# Substitutions in a nanobody against a JAB domain-containing protein

Target, a JAB domain-containing protein: MILQWGQGRLIMISTEILESISVYVSSKSDVCEAGGILVGGYRGPHIEIVSCTTPLPRDIRKRHLFDRRDPGHQSAALKAWLTSSKTETFVGEWHTHPEAYPSPSQRDLVTWHGIMNRTPATLVFLIVGWQAIWCATGHRGRLSNASTL

Starting binder, a 124-residue nanobody (VHH): EVQLVESGGGVVQPGGSLRLSCAASGFTGILVPGYWYRQAAGIERELIASITTSGRANYVDSVKGRFTISRDNSENTMYLQMNSLRAEDTGLYYCTALIFQTTTPNIIMRRNYWGQGTLVTVSS

Modelled complex:
Amino acid sequence: MILQWGQGRLIMISTEILESISVYVSSKSDVCEAGGILVGGYRGPHIEIVSCTTPLPRDIRKRHLFDRRDPGHQSAALKAWLTSSKTETFVGEWHTHPEAYPSPSQRDLVTWHGIMNRTPATLVFLIVGWQAIWCATGHRGRLSNASTL
Amino acid sequence: EVQLVESGGGVVQPGGSLRLSCAASGFTGILVPGYWYRQAAGIERELIASITTSGRANYVDSVKGRFTISRDNSENTMYLQMNSLRAEDTGLYYCTALIFQTTTPNIIMRRNYWGQGTLVTVSS
């Protein structure tokens, strides 16, 4: 899937990512929130997302909270960077909300500001709901819309 | 509008074969292949086969070795090859798929679609 953000800048999301994150939401069950990191590469201003992590044993999962605490997420990003000859790295994060049409909470915004303060590159943020995925880019404390070409 | 259309159902003798098709149309996004379900009279719908984007297939035990799910990405079509058909395979067969498409800024629509079903009858 190809999205545009800003003028002529692209996000490329592999179909495998869309499939992988989709298993963690259901309108029929009271499942806990899930999440992970997004892994991929930068091609100039463009961002390619090629893989993600999923919930790990030390993560905190509640009905309305996902807190990524397992060191395995950072280890996965490091492994991708090493095995890709330093072309793949952490490019963002994803998590689920127990709602059809998600939007970022105040907690999400605070968490993302913290991540953006530690990472100067543009990041991708995904929130997965039952009927929609919310998507934006973040850079230096500012979110930018992602849309169709 | 988005449509999933099943075809290839019909009447066949025990031990016969049928090939079901599920064609997706009327969308501008990405199709993630889905599932085949069947429903016999008086029974809830049963998941019988699934296929992933990479082409990895899974089956329930009652159809393993007899049924094969496949897909053609270029035509947005999923198939169910049914061999060695039995009377208990009689029922209405449905396909499903996830479709991702963008409609507004920041929103990727994620919808599960169902076909209307195709009838398979296995009888003498």

The target site combines a helix bearing Thr15, Leu18, Glu19 and Ser22, strand residues Met1, Leu3 and Ala132 to Cys135, and the segment from Asn145 to Thr148. Binder CDR3 runs along the strand edge, where Asn106 forms backbone hydrogen bonds with target Cys135 and Ala146, Ile108 with target Ile133, and Arg110 with target Gln131. Binder Phe100 lies against target Leu18 and Ile133, while CDR1 and CDR2 meet the helix.

All structures and binding outcomes here are predictions, with no experimental measurements behind them. Numbering is sequential along each chain and follows no antibody scheme. Each variant is made from, and compared with, the best design so far, called the incumbent.

## 1. T102P

In the T102P variant, the binder's predicted hold on the target is stronger. Thr102 in CDR3 rests against target Leu3 and Thr148, and proline keeps both partners while also reaching Met1. Elsewhere, binder Thr53 gains contact with target Glu16, and binder Pro105 with target Ser147. The compact, nonpolar ring plausibly suits this largely hydrophobic patch and may also stiffen the loop. T102P is carried forward.

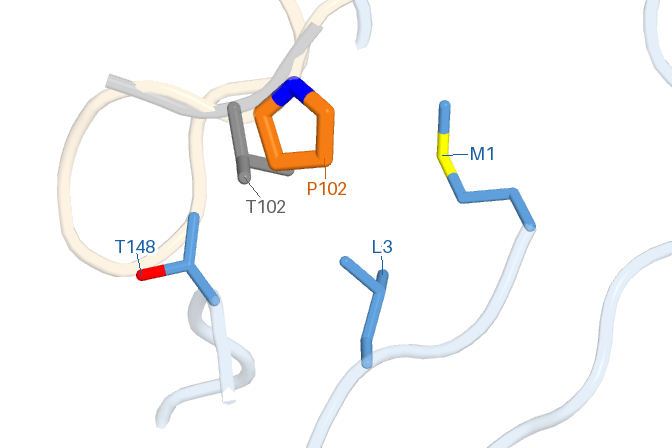
T102P beside target Met1, Leu3 and Thr148, with the old side chain in gray, the new one in orange and target residues in blue. Each close-up shows one of several predicted models, with close polar atoms joined by dashes; the text goes by what most predictions agree on, which may be fewer bonds.

## 2. F100W/R110N

Between F100W/R110N and the incumbent, predicted binding favors the incumbent by a wide margin. In the incumbent's CDR3, Phe100 bridges target Leu18 and Ile133, and Arg110 hydrogen-bonds to target Ser22, Trp130 and Gln131. The variant cannot be placed reliably on the target, so its contacts are unknown. Tryptophan may be too bulky or asparagine too short, but the two effects cannot be separated here.

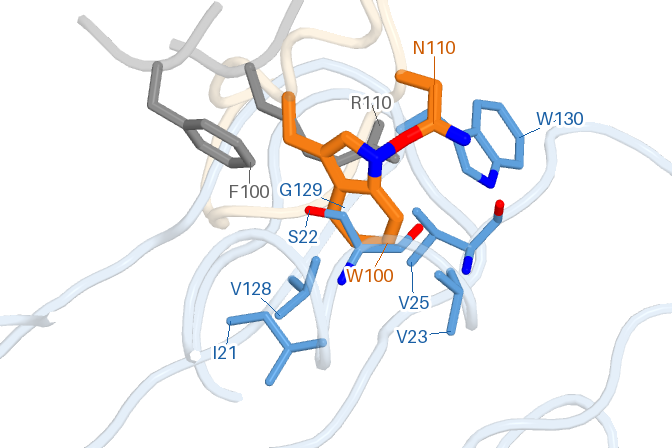
F100W/R110N laid onto the incumbent's pose, with target residues including Ser22, Val25 and Trp130.

## 3. T103L

T103L has diminished predicted affinity relative to the incumbent. Thr103 in CDR3 only grazes target Thr148, and leucine finds no consistent partner on the target. The contacts do not explain the loss, though an effect on loop shape is possible. Threonine stays.

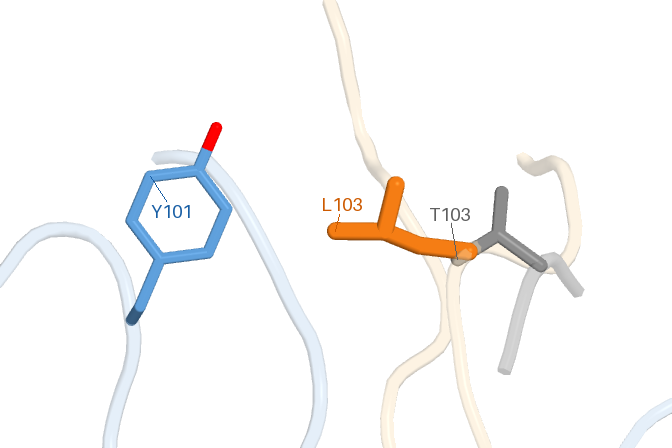
T103L shown with target Tyr101.

## 4. P105N/N106R

In the model, P105N/N106R renders the binder less sticky toward the target. Binder Pro105 originally touches target Asn145 and Ser147, while binder Asn106 pairs with the backbone of target Cys135 and Ala146. In the variant, Asn105 takes over that pairing, and Arg106 lies against target Tyr101 and Trp134, hydrogen-bonding to target Ser103 and the backbone of target Pro102.

The pose shifts. Despite some new contacts, binder Ile30, Phe100 and Ile108 lose target Leu18, Ile133 and Met1, respectively. The slipped strand register may cost more in hydrophobic packing than it returns, and neither substitution is kept.

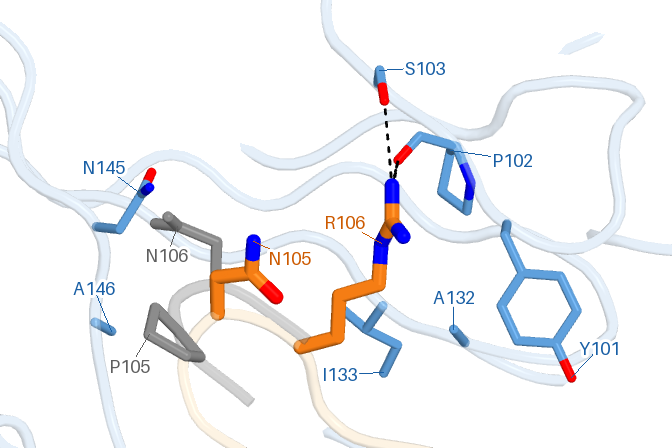
P105N/N106R with target residues including Tyr101, Pro102, Ser103 and Asn145.

## 5. N106H

With N106H on the binder, computed affinity decreases relative to the incumbent. Histidine preserves the packing against target Trp134 and Asn145 and the backbone pairing with Cys135 and Ala146. What disappears is the hydrogen bond from the asparagine side chain to the backbone of target Cys135. Losing that bond with nothing gained in exchange is a likely cause, and Asn106 remains.

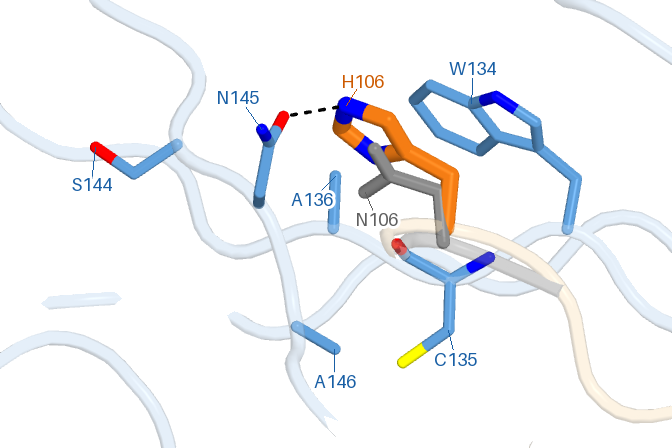
N106H beside target Trp134, Cys135, Asn145 and Ala146.

## 6. P102W

In the P102W variant, the binder's modelled hold on the target is far weaker. Binder Pro102 sits against target Met1, Leu3 and Thr148. Tryptophan gives up Met1 and spreads onto target Gln4, Ala146 and Ser147. Binder Ile107 gains target Trp134, but binder Pro105 loses target Asn145 and Ser147, and binder Thr53 loses target Glu16. The large indole appears to widen its own footprint at the expense of the surrounding fit. Proline is kept.

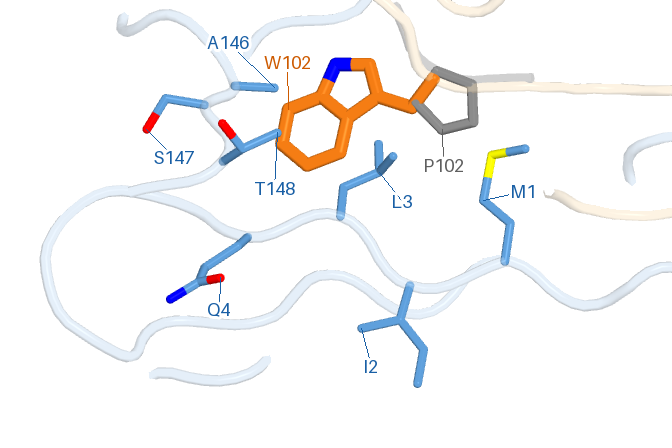
P102W with target Met1 to Gln4 and Ala146 to Thr148.

## 7. V32I

V32I against the incumbent is a tie in predicted binding. Val32 in CDR1 contacts target Glu19, and the longer isoleucine also reaches Thr15 and Leu18 on the same helix. Binder Thr53, meanwhile, loses target Glu16. More hydrophobic contact at this position brings no evident net benefit, and the incumbent stands.

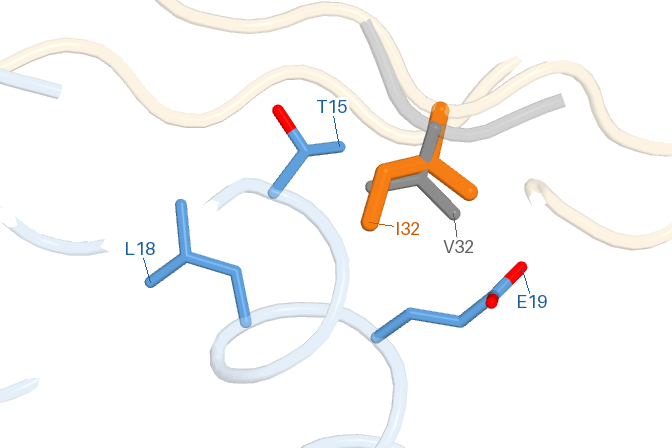
V32I beside target Thr15, Leu18 and Glu19.

## 8. I30V/T104A

I30V/T104A has improved predicted affinity over the incumbent. Ile30 in CDR1 touches target Met1, Thr15 and Leu18, whereas valine here retains only Met1. In CDR3, threonine and alanine at position 104 both merely brush target Ala146, and binder Pro105 loses target Ser147. These sparser contacts do not account for the gain, and neither substitution can be credited alone. Both are carried forward.

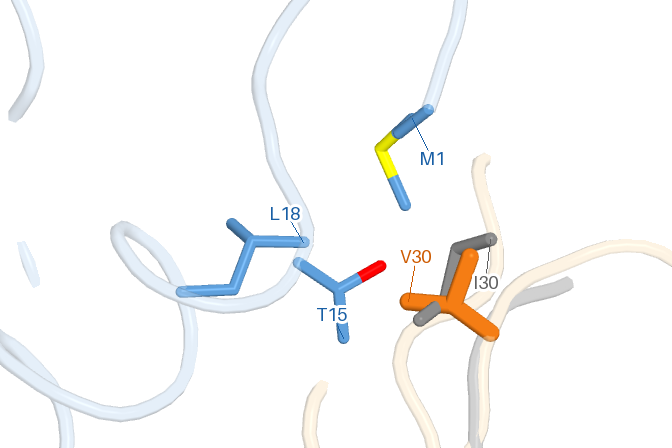
I30V beside target Met1, Thr15 and Leu18.

## 9. S54R

As modelled, S54R leaves the binder about as sticky toward the target as before. Ser54 in CDR2 makes only marginal contact with target Glu16, while arginine lies against it and forms a salt bridge. Surface charge pairs often repay little more than the cost of shedding water and ordering a long side chain, which may be the case here. Serine is retained.

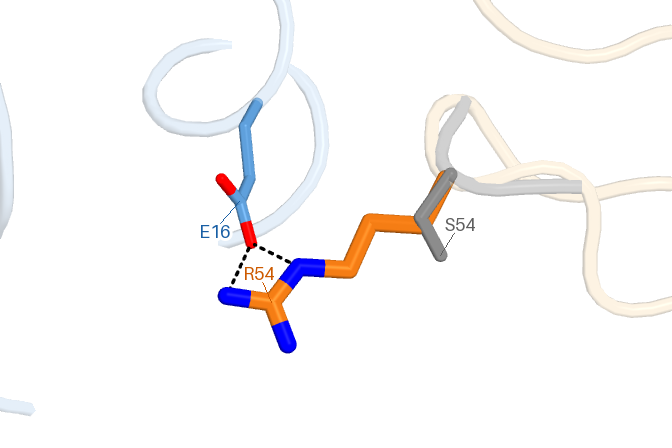
S54R beside target Glu16.

## 10. V32G

With V32G on the binder, predicted affinity increases relative to the incumbent. Valine's contact with target Glu19 is lost, and glycine only skims target Thr15. However, binder Pro33 now meets target Glu19, binder Phe100 adds target Ser22, and binder Arg110 adds target Ile133. Since isoleucine made no clear difference, the benefit may come from glycine's backbone freedom, which could let neighboring residues settle against the target. V32G joins the incumbent.

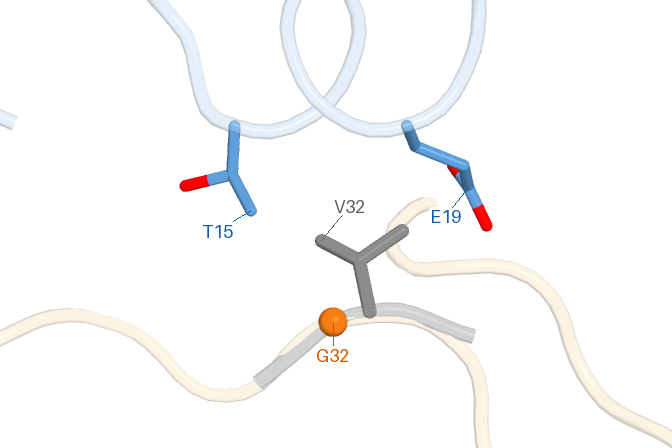
V32G beside target Thr15 and Glu19.

## 11. F100K

In the F100K variant, the binder's expected hold on the target is much weaker. Binder Phe100 nestles among target Leu18, Ser22 and Ile133, and with lysine there is no trustworthy bound arrangement to inspect. A flexible, charged side chain is probably a poor match for this mostly nonpolar junction of helix and strand. This single substitution shows that position 100 matters in its own right, and phenylalanine stays.

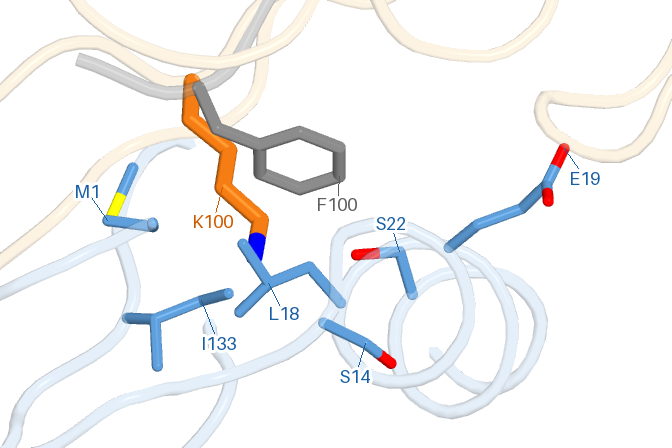
F100K laid onto the incumbent's pose, with target residues including Leu18, Ser22 and Ile133.

## 12. N106Y

Between N106Y and the incumbent, predicted binding is about even. Tyrosine abandons asparagine's hydrogen bonds to target Cys135 and Ala146. It instead lies across target Tyr101, Pro102, Ala132, Ile133 and Trp134 and hydrogen-bonds to the backbone of target Pro102.

The pose moves as well: binder Phe100 trades target Ile133 for Thr15 and Glu19, and binder Val30 and Ile108 leave target Met1. Unlike histidine, tyrosine seems to compensate for lost bonds with a new packing surface. With no net gain, Asn106 is kept.

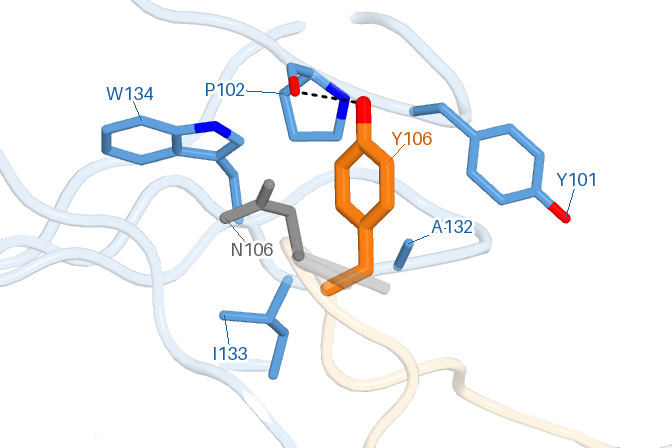
N106Y with the incumbent laid onto the variant's pose, beside target Tyr101, Pro102 and Ala132 to Trp134.

## 13. R110L

R110L roughly retains the incumbent's computed affinity. Leucine cannot make arginine's side-chain hydrogen bonds to target Ser22 and the backbone of Gly129 and Trp130, and binder Arg111 also loses its bonds to target Tyr101 and Gln131. Leucine does preserve the backbone pairing with target Gln131 and the packing along Gln131 to Ile133, while binder Phe100 gains target Glu19. This suggests that position 110 contributes largely through its backbone and aliphatic surface. The incumbent keeps arginine.

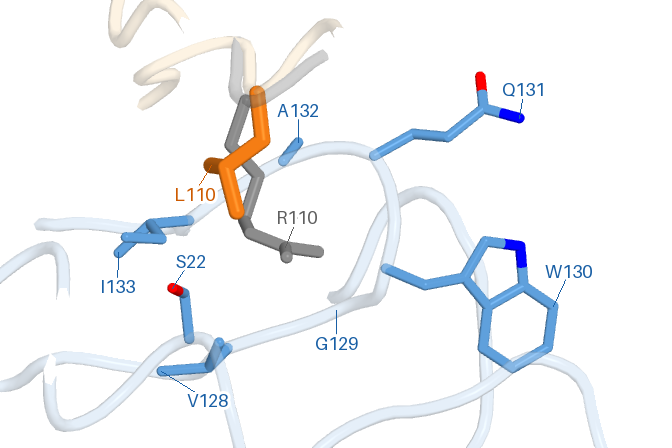
R110L with target Ser22 and Val128 to Ile133.

## 14. G32D/I107F

With G32D/I107F on the binder, predicted affinity falls far below the incumbent's. Both original residues make only glancing contact, Gly32 with target Thr15 and Ile107 with target Ala132 and Ile133. The variant yields no dependable model of the complex. Aspartate may be repelled by target Glu16 and Glu19, or phenylalanine may crowd the strand pairing, but neither is tested alone. Both are discarded.

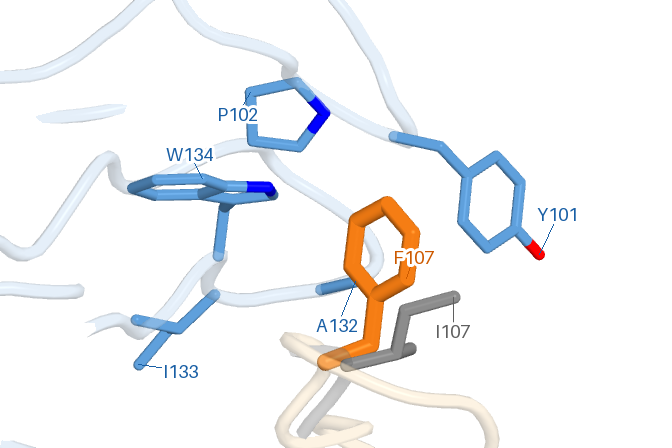
I107F with target Tyr101, Pro102 and Ala132 to Trp134.

## 15. P105T

In the P105T variant, the binder's predicted hold on the target is essentially unchanged. Proline and threonine at this CDR3 position both rest against target Asn145, so the contact apparently does not require the ring. The substitution is not adopted.

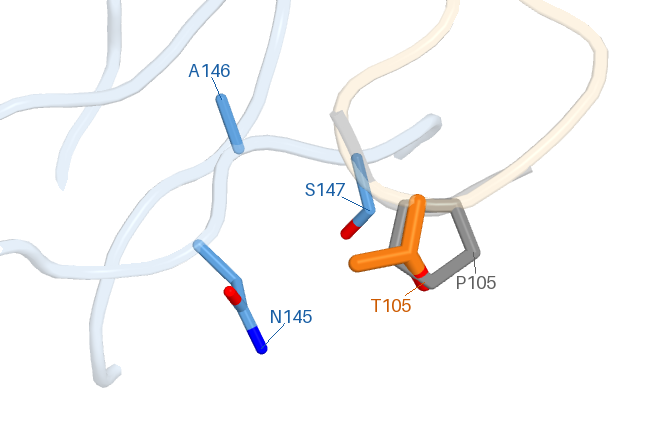
P105T beside target Asn145, Ala146 and Ser147.

## Final design

The best design overall carries I30V/V32G/T102P/T104A. It is predicted to bind far better than the start, and its interface is modelled with confidence.

Final binder: EVQLVESGGGVVQPGGSLRLSCAASGFTGVLGPGYWYRQAAGIERELIASITTSGRANYVDSVKGRFTISRDNSENTMYLQMNSLRAEDTGLYYCTALIFQPTAPNIIMRRNYWGQGTLVTVSS

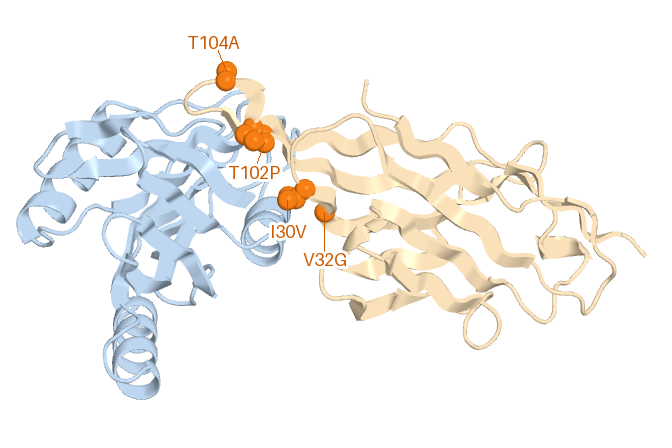
The whole final complex, with the target in pale blue, the binder in pale orange and side chains that differ from the start as orange spheres.

## What the target wants from a binder

The predictions favor a CDR3 that pairs with the target backbone through binder positions 106, 108 and 110 and covers the adjacent hydrophobic surface. Phenylalanine is preferred at 100, against target Leu18 and Ile133, and a compact proline at 102, against target Met1 and Leu3. Binder Ile108 shares this surface, though it is never varied. At 106, asparagine adds a side-chain bond to target Cys135, with tyrosine a comparable alternative in a shifted pose. Position 110 accepts arginine or leucine, and 105 proline or threonine.

Against the helix, the predictions favor small CDR1 residues: glycine at 32 and valine at 30, the latter assessed only together with Ala104 in CDR3. Binder Pro33 and Thr53 then engage target Glu19, while a salt bridge from binder position 54 offers no clear advantage.

The predictions disfavor lysine at 100, tryptophan at 102, leucine at 103 and histidine at 106, as well as the pairs F100W/R110N, P105N/N106R and G32D/I107F. Larger side chains that add contacts do not improve predicted binding in this series, so a substitution is best judged by its effect on the whole interface.